Q: A tryptophan sits on a strand of this target, a DUF3168 domain-containing protein, at the site a nanobody is modelled to cover.

The target sequence is: MQAAEKIYSLLSDLVDGRVYPLYVPETSETADSYIVYQIIHTEPDNTLDGVTGHEWVRAQIDIYHDNYDDMLALASRVVGRLDSITPSNYLGVQHHYDSGQYRAIIEYEFWQTYF

The starting nanobody is: QVQLVESGGGLVQAGGSLRLSCAASGITSRINAMGWYRQAPGKERELVAGIEISFGDTYYADSVKGRFTISRDNAKNTVYLQMNSLKPEDTAVYYCAAVEGGRNSKYYWGQGTQVTVSS

Co-folded model of the target and the binder:
Amino acid sequence: MQAAEKIYSLLSDLVDGRVYPLYVPETSETADSYIVYQIIHTEPDNTLDGVTGHEWVRAQIDIYHDNYDDMLALASRVVGRLDSITPSNYLGVQHHYDSGQYRAIIEYEFWQTYF
Amino acid sequence: QVQLVESGGGLVQAGGSLRLSCAASGITSRINAMGWYRQAPGKERELVAGIEISFGDTYYADSVKGRFTISRDNAKNTVYLQMNSLKPEDTAVYYCAAVEGGRNSKYYWGQGTQVTVSS
């Protein structure tokens, strides 16, 4: 699986599949919560021997919710899911209010080996 | 420090089965993949099977697909290689490997276990 597929598979059930790359399509129905993610950077490790790919992935995960406390709870669950990736690092979070919704902006990085 | 100890090797007739075990100690949360390599005399070491820890993705070399199965104990300390329908060409020293990902990434290797398949 590629990094984007891994993010989707890890988070999709938290928001009934409302996990979107980069932006929410104009035709999407309004919901009280959804997630938007972006792969910011991938850095291959060219120093390891072997026949497999090794890379460090940095991602931004944006969480939107109509209610502040529910946004905080969803953000906590998302970080918990991302922490299952070994190794990984939680880099931080910012909170915003944007266009009638509360928003958490999570930055996360994780390592992957793909065959 | 991560230490890997292989067991389960031995002599077996062609068509037989063996199960290799790799007991790991000192495992850190940074180990992101484990696998089995083999090296026959006069040949280069080759990746036989691998398992990615976080998502469970598996890999098999074409020469062993359908005959070998990699698995991991839920306790996360032991990796297995079930080898069925063994052939003389499978004769090699089998090595367990673990990959520590992240900023200080590296491989860890066991000392190996001999598998000999007689015709």

How do the two meet?

A: Every structure and binding effect discussed here is computed, not measured. Numbering runs sequentially along each chain rather than by an antibody scheme. The tryptophan is target Trp111, and binder Asn32 in CDR1 and Ser105 in CDR3 rest against it. In CDR2, binder Phe55 nestles among target Met1, Lys6, Leu10 and Ile85, while binder Tyr59 meets target Phe115. Binder Tyr107 in CDR3 hydrogen-bonds to target His54.

Q: What does Gly101Ala do in the binder's CDR3?

A: The variant ranks worse than the start. The glycine only grazes target Pro87 and Trp111, and with alanine the model finds no reliable placement for the nanobody. The loop may need glycine's small size or backbone freedom. The start remains the incumbent, the best design so far.

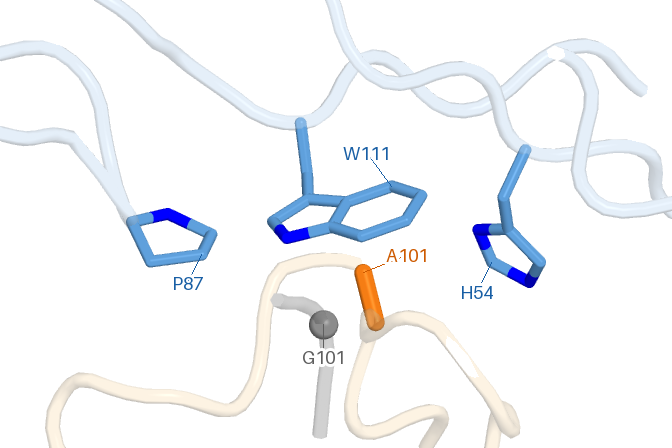
Binder Gly101Ala, with the old side chain gray, the new one orange, and target His54, Pro87 and Trp111 blue. These views use one predicted model apiece and draw its polar contacts as dashes; the description keeps to bonds found in a majority of the models.

Q: What about Gly50Arg with Glu52Ala, in CDR2?

A: Predicted binding is far weaker. Both original residues brush target Phe115, and binder Glu52 also lies by target Thr113. The variant has no dependable pose. A long arginine may not fit where glycine sits, but its effect cannot be separated from losing the glutamate.

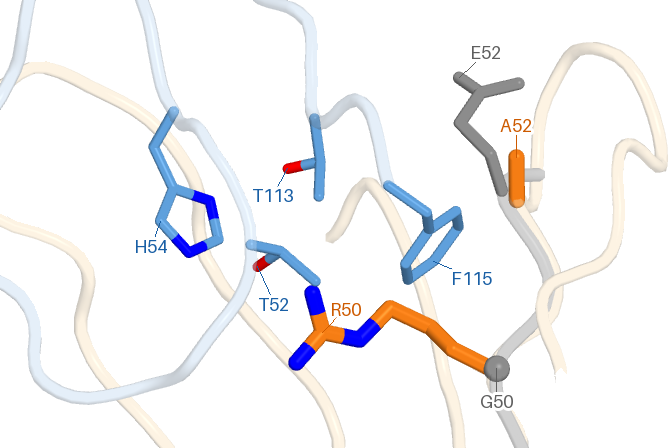
Binder Gly50Arg and Glu52Ala, laid onto the earlier design's pose, with target Thr52, His54, Thr113 and Phe115.

Q: How does Lys106Asn fare in CDR3?

A: It ranks better and becomes the incumbent. The lysine scarcely reaches target Leu48, and the shorter, neutral asparagine has no lasting partner. Elsewhere, binder framework residues Tyr37 and Leu47 pick up target Asp49, while binder Tyr107 lets go of it and binder Ser54 eases off target Ile85. Any benefit appears indirect.

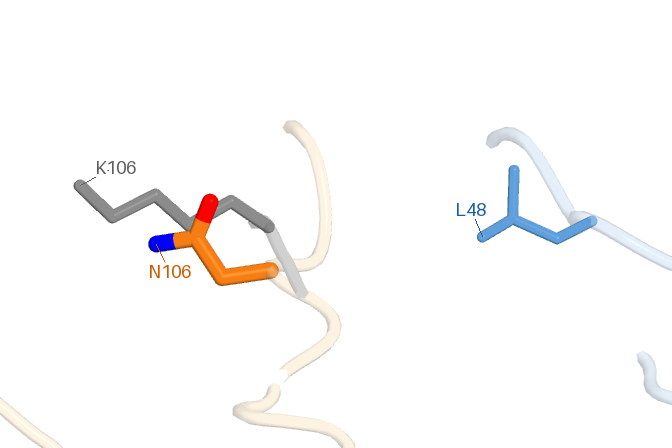
Binder Lys106Asn beside target Leu48.

Q: And Asn32Gly in CDR1 together with Ser54Thr in CDR2?

A: This variant is more likely to bind, by the model, and both replacements carry forward. Binder position 32 gives up its packing against target Trp111 and its hydrogen bond to target Thr113. The incumbent's Ser54 only skims the surface, whereas Thr54 lies against target Ile85 and hydrogen-bonds to target Thr86, restoring contacts seen at the start. Binder Arg30 also engages target Pro87 and Asn89. Threonine keeps the hydroxyl and adds a methyl that may steady it, though neither replacement can take the credit alone.

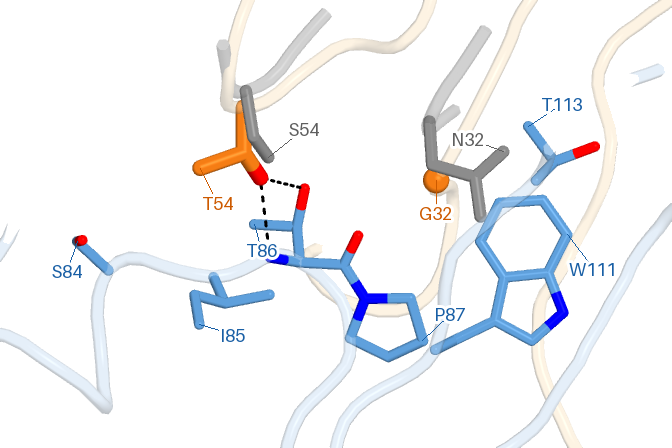
Binder Asn32Gly and Ser54Thr with target Ile85, Thr86, Pro87, Trp111 and Thr113.

Q: What does Gly101Ala do on this new background?

A: It ranks worse than the incumbent. Alanine settles against target Pro87 and Trp111, which glycine hardly reaches. However, binder Arg30 and Ile31 lose hydrogen bonds to target Asn89 and Thr86, and binder Ala33 leaves the tryptophan. The added methyl may gain its contact by displacing CDR1.

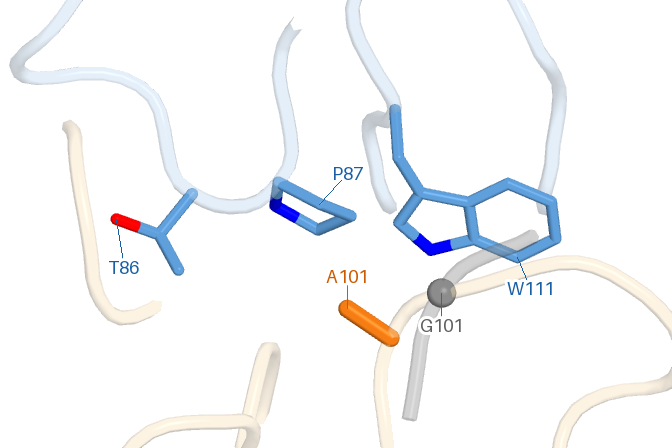
Binder Gly101Ala with target Thr86, Pro87 and Trp111.

Q: What follows from Ser29Arg in CDR1?

A: It is predicted to be very harmful. Serine sits loosely by target Thr86 and Pro87, while arginine reaches out to hydrogen-bond with the backbone of target Asp83. The same contacts of binder Arg30, Ile31 and Ala33 disappear, suggesting that the new bond comes at the expense of the loop's overall fit.

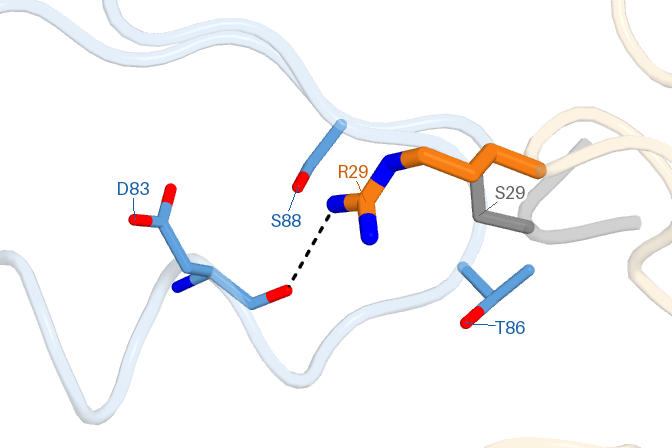
Binder Ser29Arg with target Asp83, Thr86 and Ser88.

Q: And Asn106Lys, which returns the original CDR3 residue?

A: Predicted binding is stronger, making this the incumbent. Neither residue holds a stable contact with the target. Binder Glu52 gains packing against target Thr113, and binder Ile31 loses its backbone bond to target Thr86. These contacts do not explain why the preference reverses, though the background now includes binder Gly32 and Thr54.

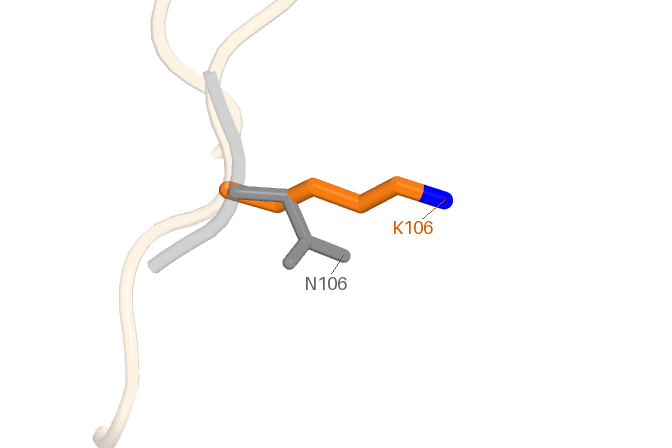
Binder Asn106Lys, with no target residue near enough to draw.

Q: How about Phe55Ile in CDR2 with Ser105Lys in CDR3?

A: The pair ranks far worse. In the incumbent, Phe55 lies on the largely nonpolar patch around target Leu10 and Ile85, and binder Ser105 hydrogen-bonds to target Asp45 and Trp111. The variant cannot be placed with confidence. Isoleucine lacks the broad ring and lysine is much longer than serine, so either or both could be responsible.

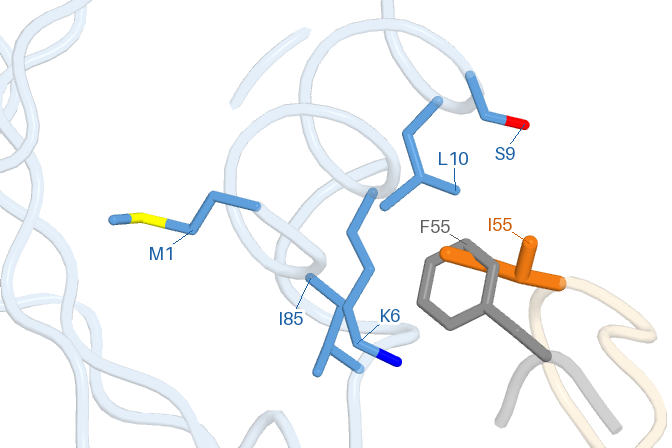
Binder Phe55Ile with target Met1, Lys6, Ser9, Leu10 and Ile85.

Q: What happens with Tyr59Thr in CDR2?

A: The variant is less likely to bind, by the model. Tyrosine spans target Tyr114 and Phe115 and hydrogen-bonds to the backbone of target Thr113. Threonine keeps only the Phe115 contact, presumably for lack of reach. A new salt bridge between binder Asp57 and target Lys6 does not appear to compensate.

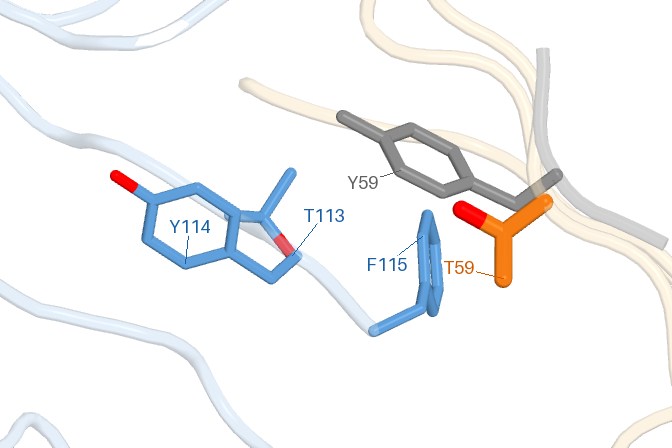
Binder Tyr59Thr with target Thr113, Tyr114 and Phe115.

Q: What is the effect of Gly102Asp in CDR3?

A: It is predicted to be harmless, ranking about the same, and the incumbent stays. Glycine lightly touches target Trp56, whereas aspartate hydrogen-bonds to it through the binder's backbone. Binder Glu52 gains a salt bridge to target Lys6, but binder Arg103 stops resting on target Glu43 and Trp56. Gains and losses may cancel.

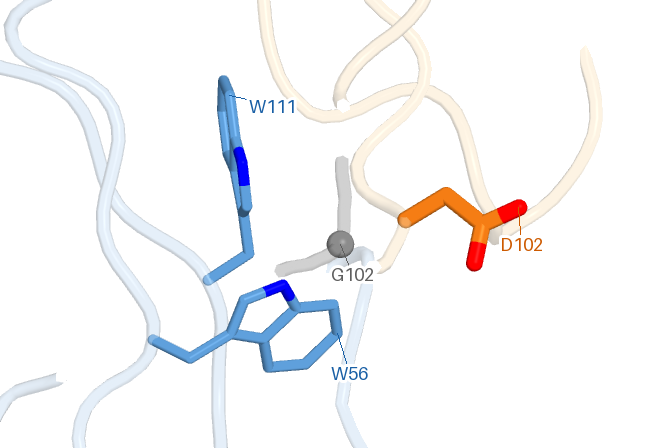
Binder Gly102Asp with target Trp56 and Trp111.

Q: And Gly101Leu with Tyr107Trp, both in CDR3?

A: Predicted binding is much weaker. The incumbent's Tyr107 leans on and hydrogen-bonds to target His54, and its Gly101 lies by target Pro87 and Trp111. No trustworthy pose emerges with the larger residues. Crowding at binder position 101 would fit the alanine results, but the new tryptophan may contribute too.

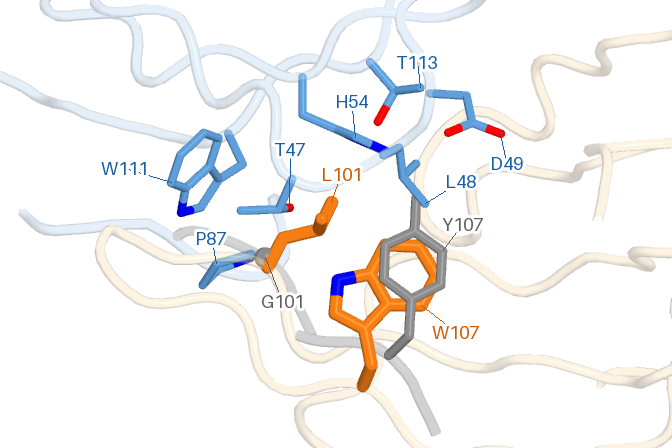
Binder Gly101Leu and Tyr107Trp with target Leu48, Asp49, His54, Pro87 and Trp111.

Q: What does Tyr107Ser do by itself?

A: It ranks far worse. The hold on target His54 is gone, and serine makes only glancing contact with target Leu48 and Asp49. Binder Ala33 also loses target Trp111 and Phe115. A hydroxyl alone seems insufficient without the ring that provides its reach and a packing surface.

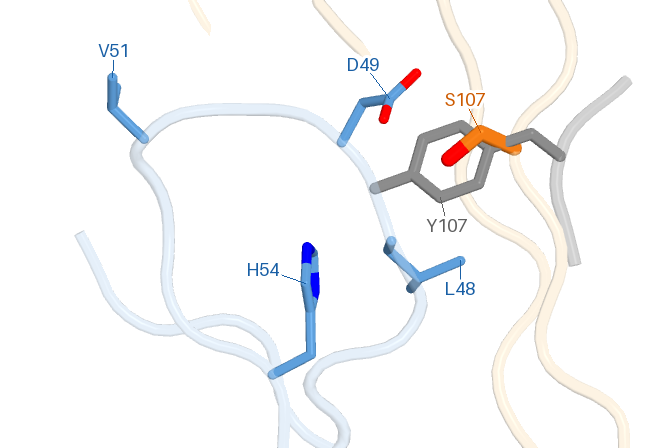
Binder Tyr107Ser with target Leu48, Asp49, Val51 and His54.

Q: And Tyr107Glu?

A: This replacement is predicted to be strongly harmful. Instead of engaging target His54, glutamate lies against target Leu48 and Asp49 and hydrogen-bonds to the backbone of target Asp49 and Gly50. Its negative charge near that aspartate may be a cost, but the losses shared with serine, including the histidine contact, offer the simpler explanation.

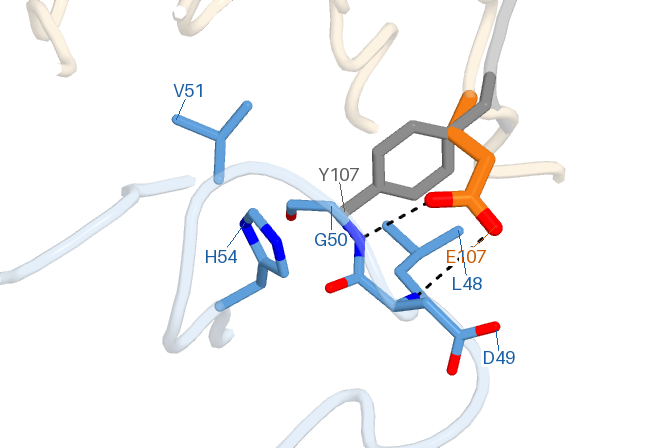
Binder Tyr107Glu with target Leu48, Asp49, Gly50, Val51 and His54.

Q: How do Gly50Ile and Ile53Gln fare together in CDR2?

A: The variant is far less likely to bind, by the model. Binder position 50 trades a faint contact with target Phe115 for one with target His54, and binder position 53 stays marginal to target Thr86. Binder Ala33 and Tyr59 lose their packing on target Phe115 and Tyr114, respectively. Added bulk at 50 may unsettle the fit around the target's tail, although the glutamine could also matter.

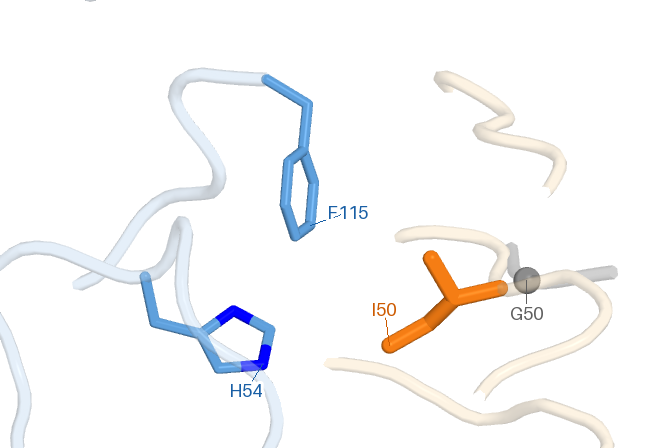
Binder Gly50Ile with target His54 and Phe115.

Q: What about the binder's Gly50Asp alone?

A: It ranks far worse. Aspartate presses on target Phe115 more than glycine does, but binder Ala33 loses that ring, and binder Tyr59 loses target Thr113 and Tyr114. Together with the arginine and isoleucine variants, this suggests that a side chain here takes up room the target needs.

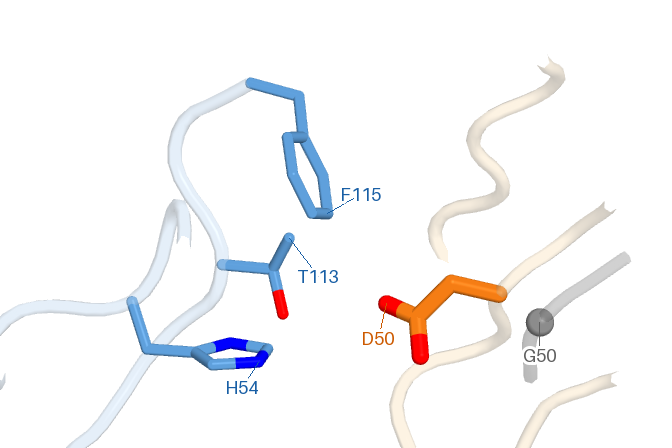
Binder Gly50Asp with target His54, Thr113 and Phe115.

Q: And Gly101Ser with Tyr107Asp in CDR3?

A: Predicted binding is far weaker. The variant gives up both the glycine beside target Trp111 and the ring against target His54, and its pose is too uncertain to show new contacts. Single replacements at either position also rank lower, so both may contribute.

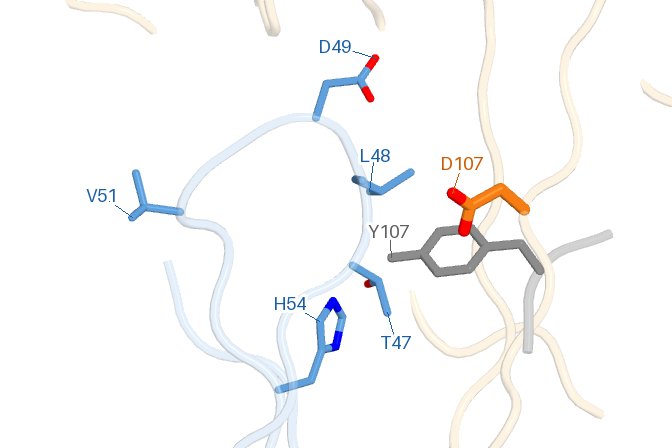
Binder Tyr107Asp with target Thr47, Leu48, Asp49, Val51 and His54.

Q: Which design is best overall?

A: The incumbent carrying Asn32Gly and Ser54Thr, with position 106 back at lysine. It ranks far better than the start, and its interface is predicted with confidence.

Its sequence is: QVQLVESGGGLVQAGGSLRLSCAASGITSRIGAMGWYRQAPGKERELVAGIEITFGDTYYADSVKGRFTISRDNAKNTVYLQMNSLKPEDTAVYYCAAVEGGRNSKYYWGQGTQVTVSS

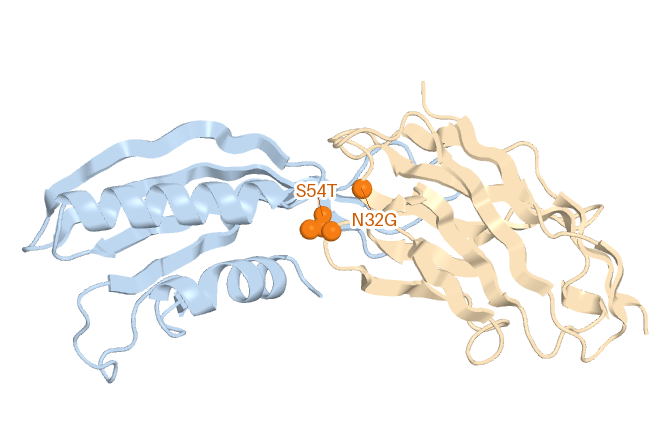
The whole final complex, with the target pale blue, the binder pale orange and the Asn32Gly and Ser54Thr replacements as orange spheres.

Q: What does this target want from a binder?

A: The predictions favor binder Tyr107 against target His54 and binder Tyr59 along target Thr113 to Phe115, each combining ring packing with a hydrogen bond. They also favor glycine at binder positions 50 and 101, apparently to leave room for target Phe115 and Trp111. Single replacements support all of these choices.

The evidence comes only from paired replacements for the binder's aromatic Phe55 on the nonpolar patch, its small polar Ser105 by target Asp45, and its Thr54 by target Thr86 in combination with Gly32. In the final model, binder Arg103 also forms salt bridges with target Glu43 and Glu109, although no variant tests it.

The predictions disfavor filling the glycine positions at 50 and 101, shortening either tyrosine, or placing arginine at binder position 29. They favor keeping binder Arg30 on target Asn89 and binder Ala33 on target Trp111 and Phe115, since variants that gain a local contact while losing these rank worse.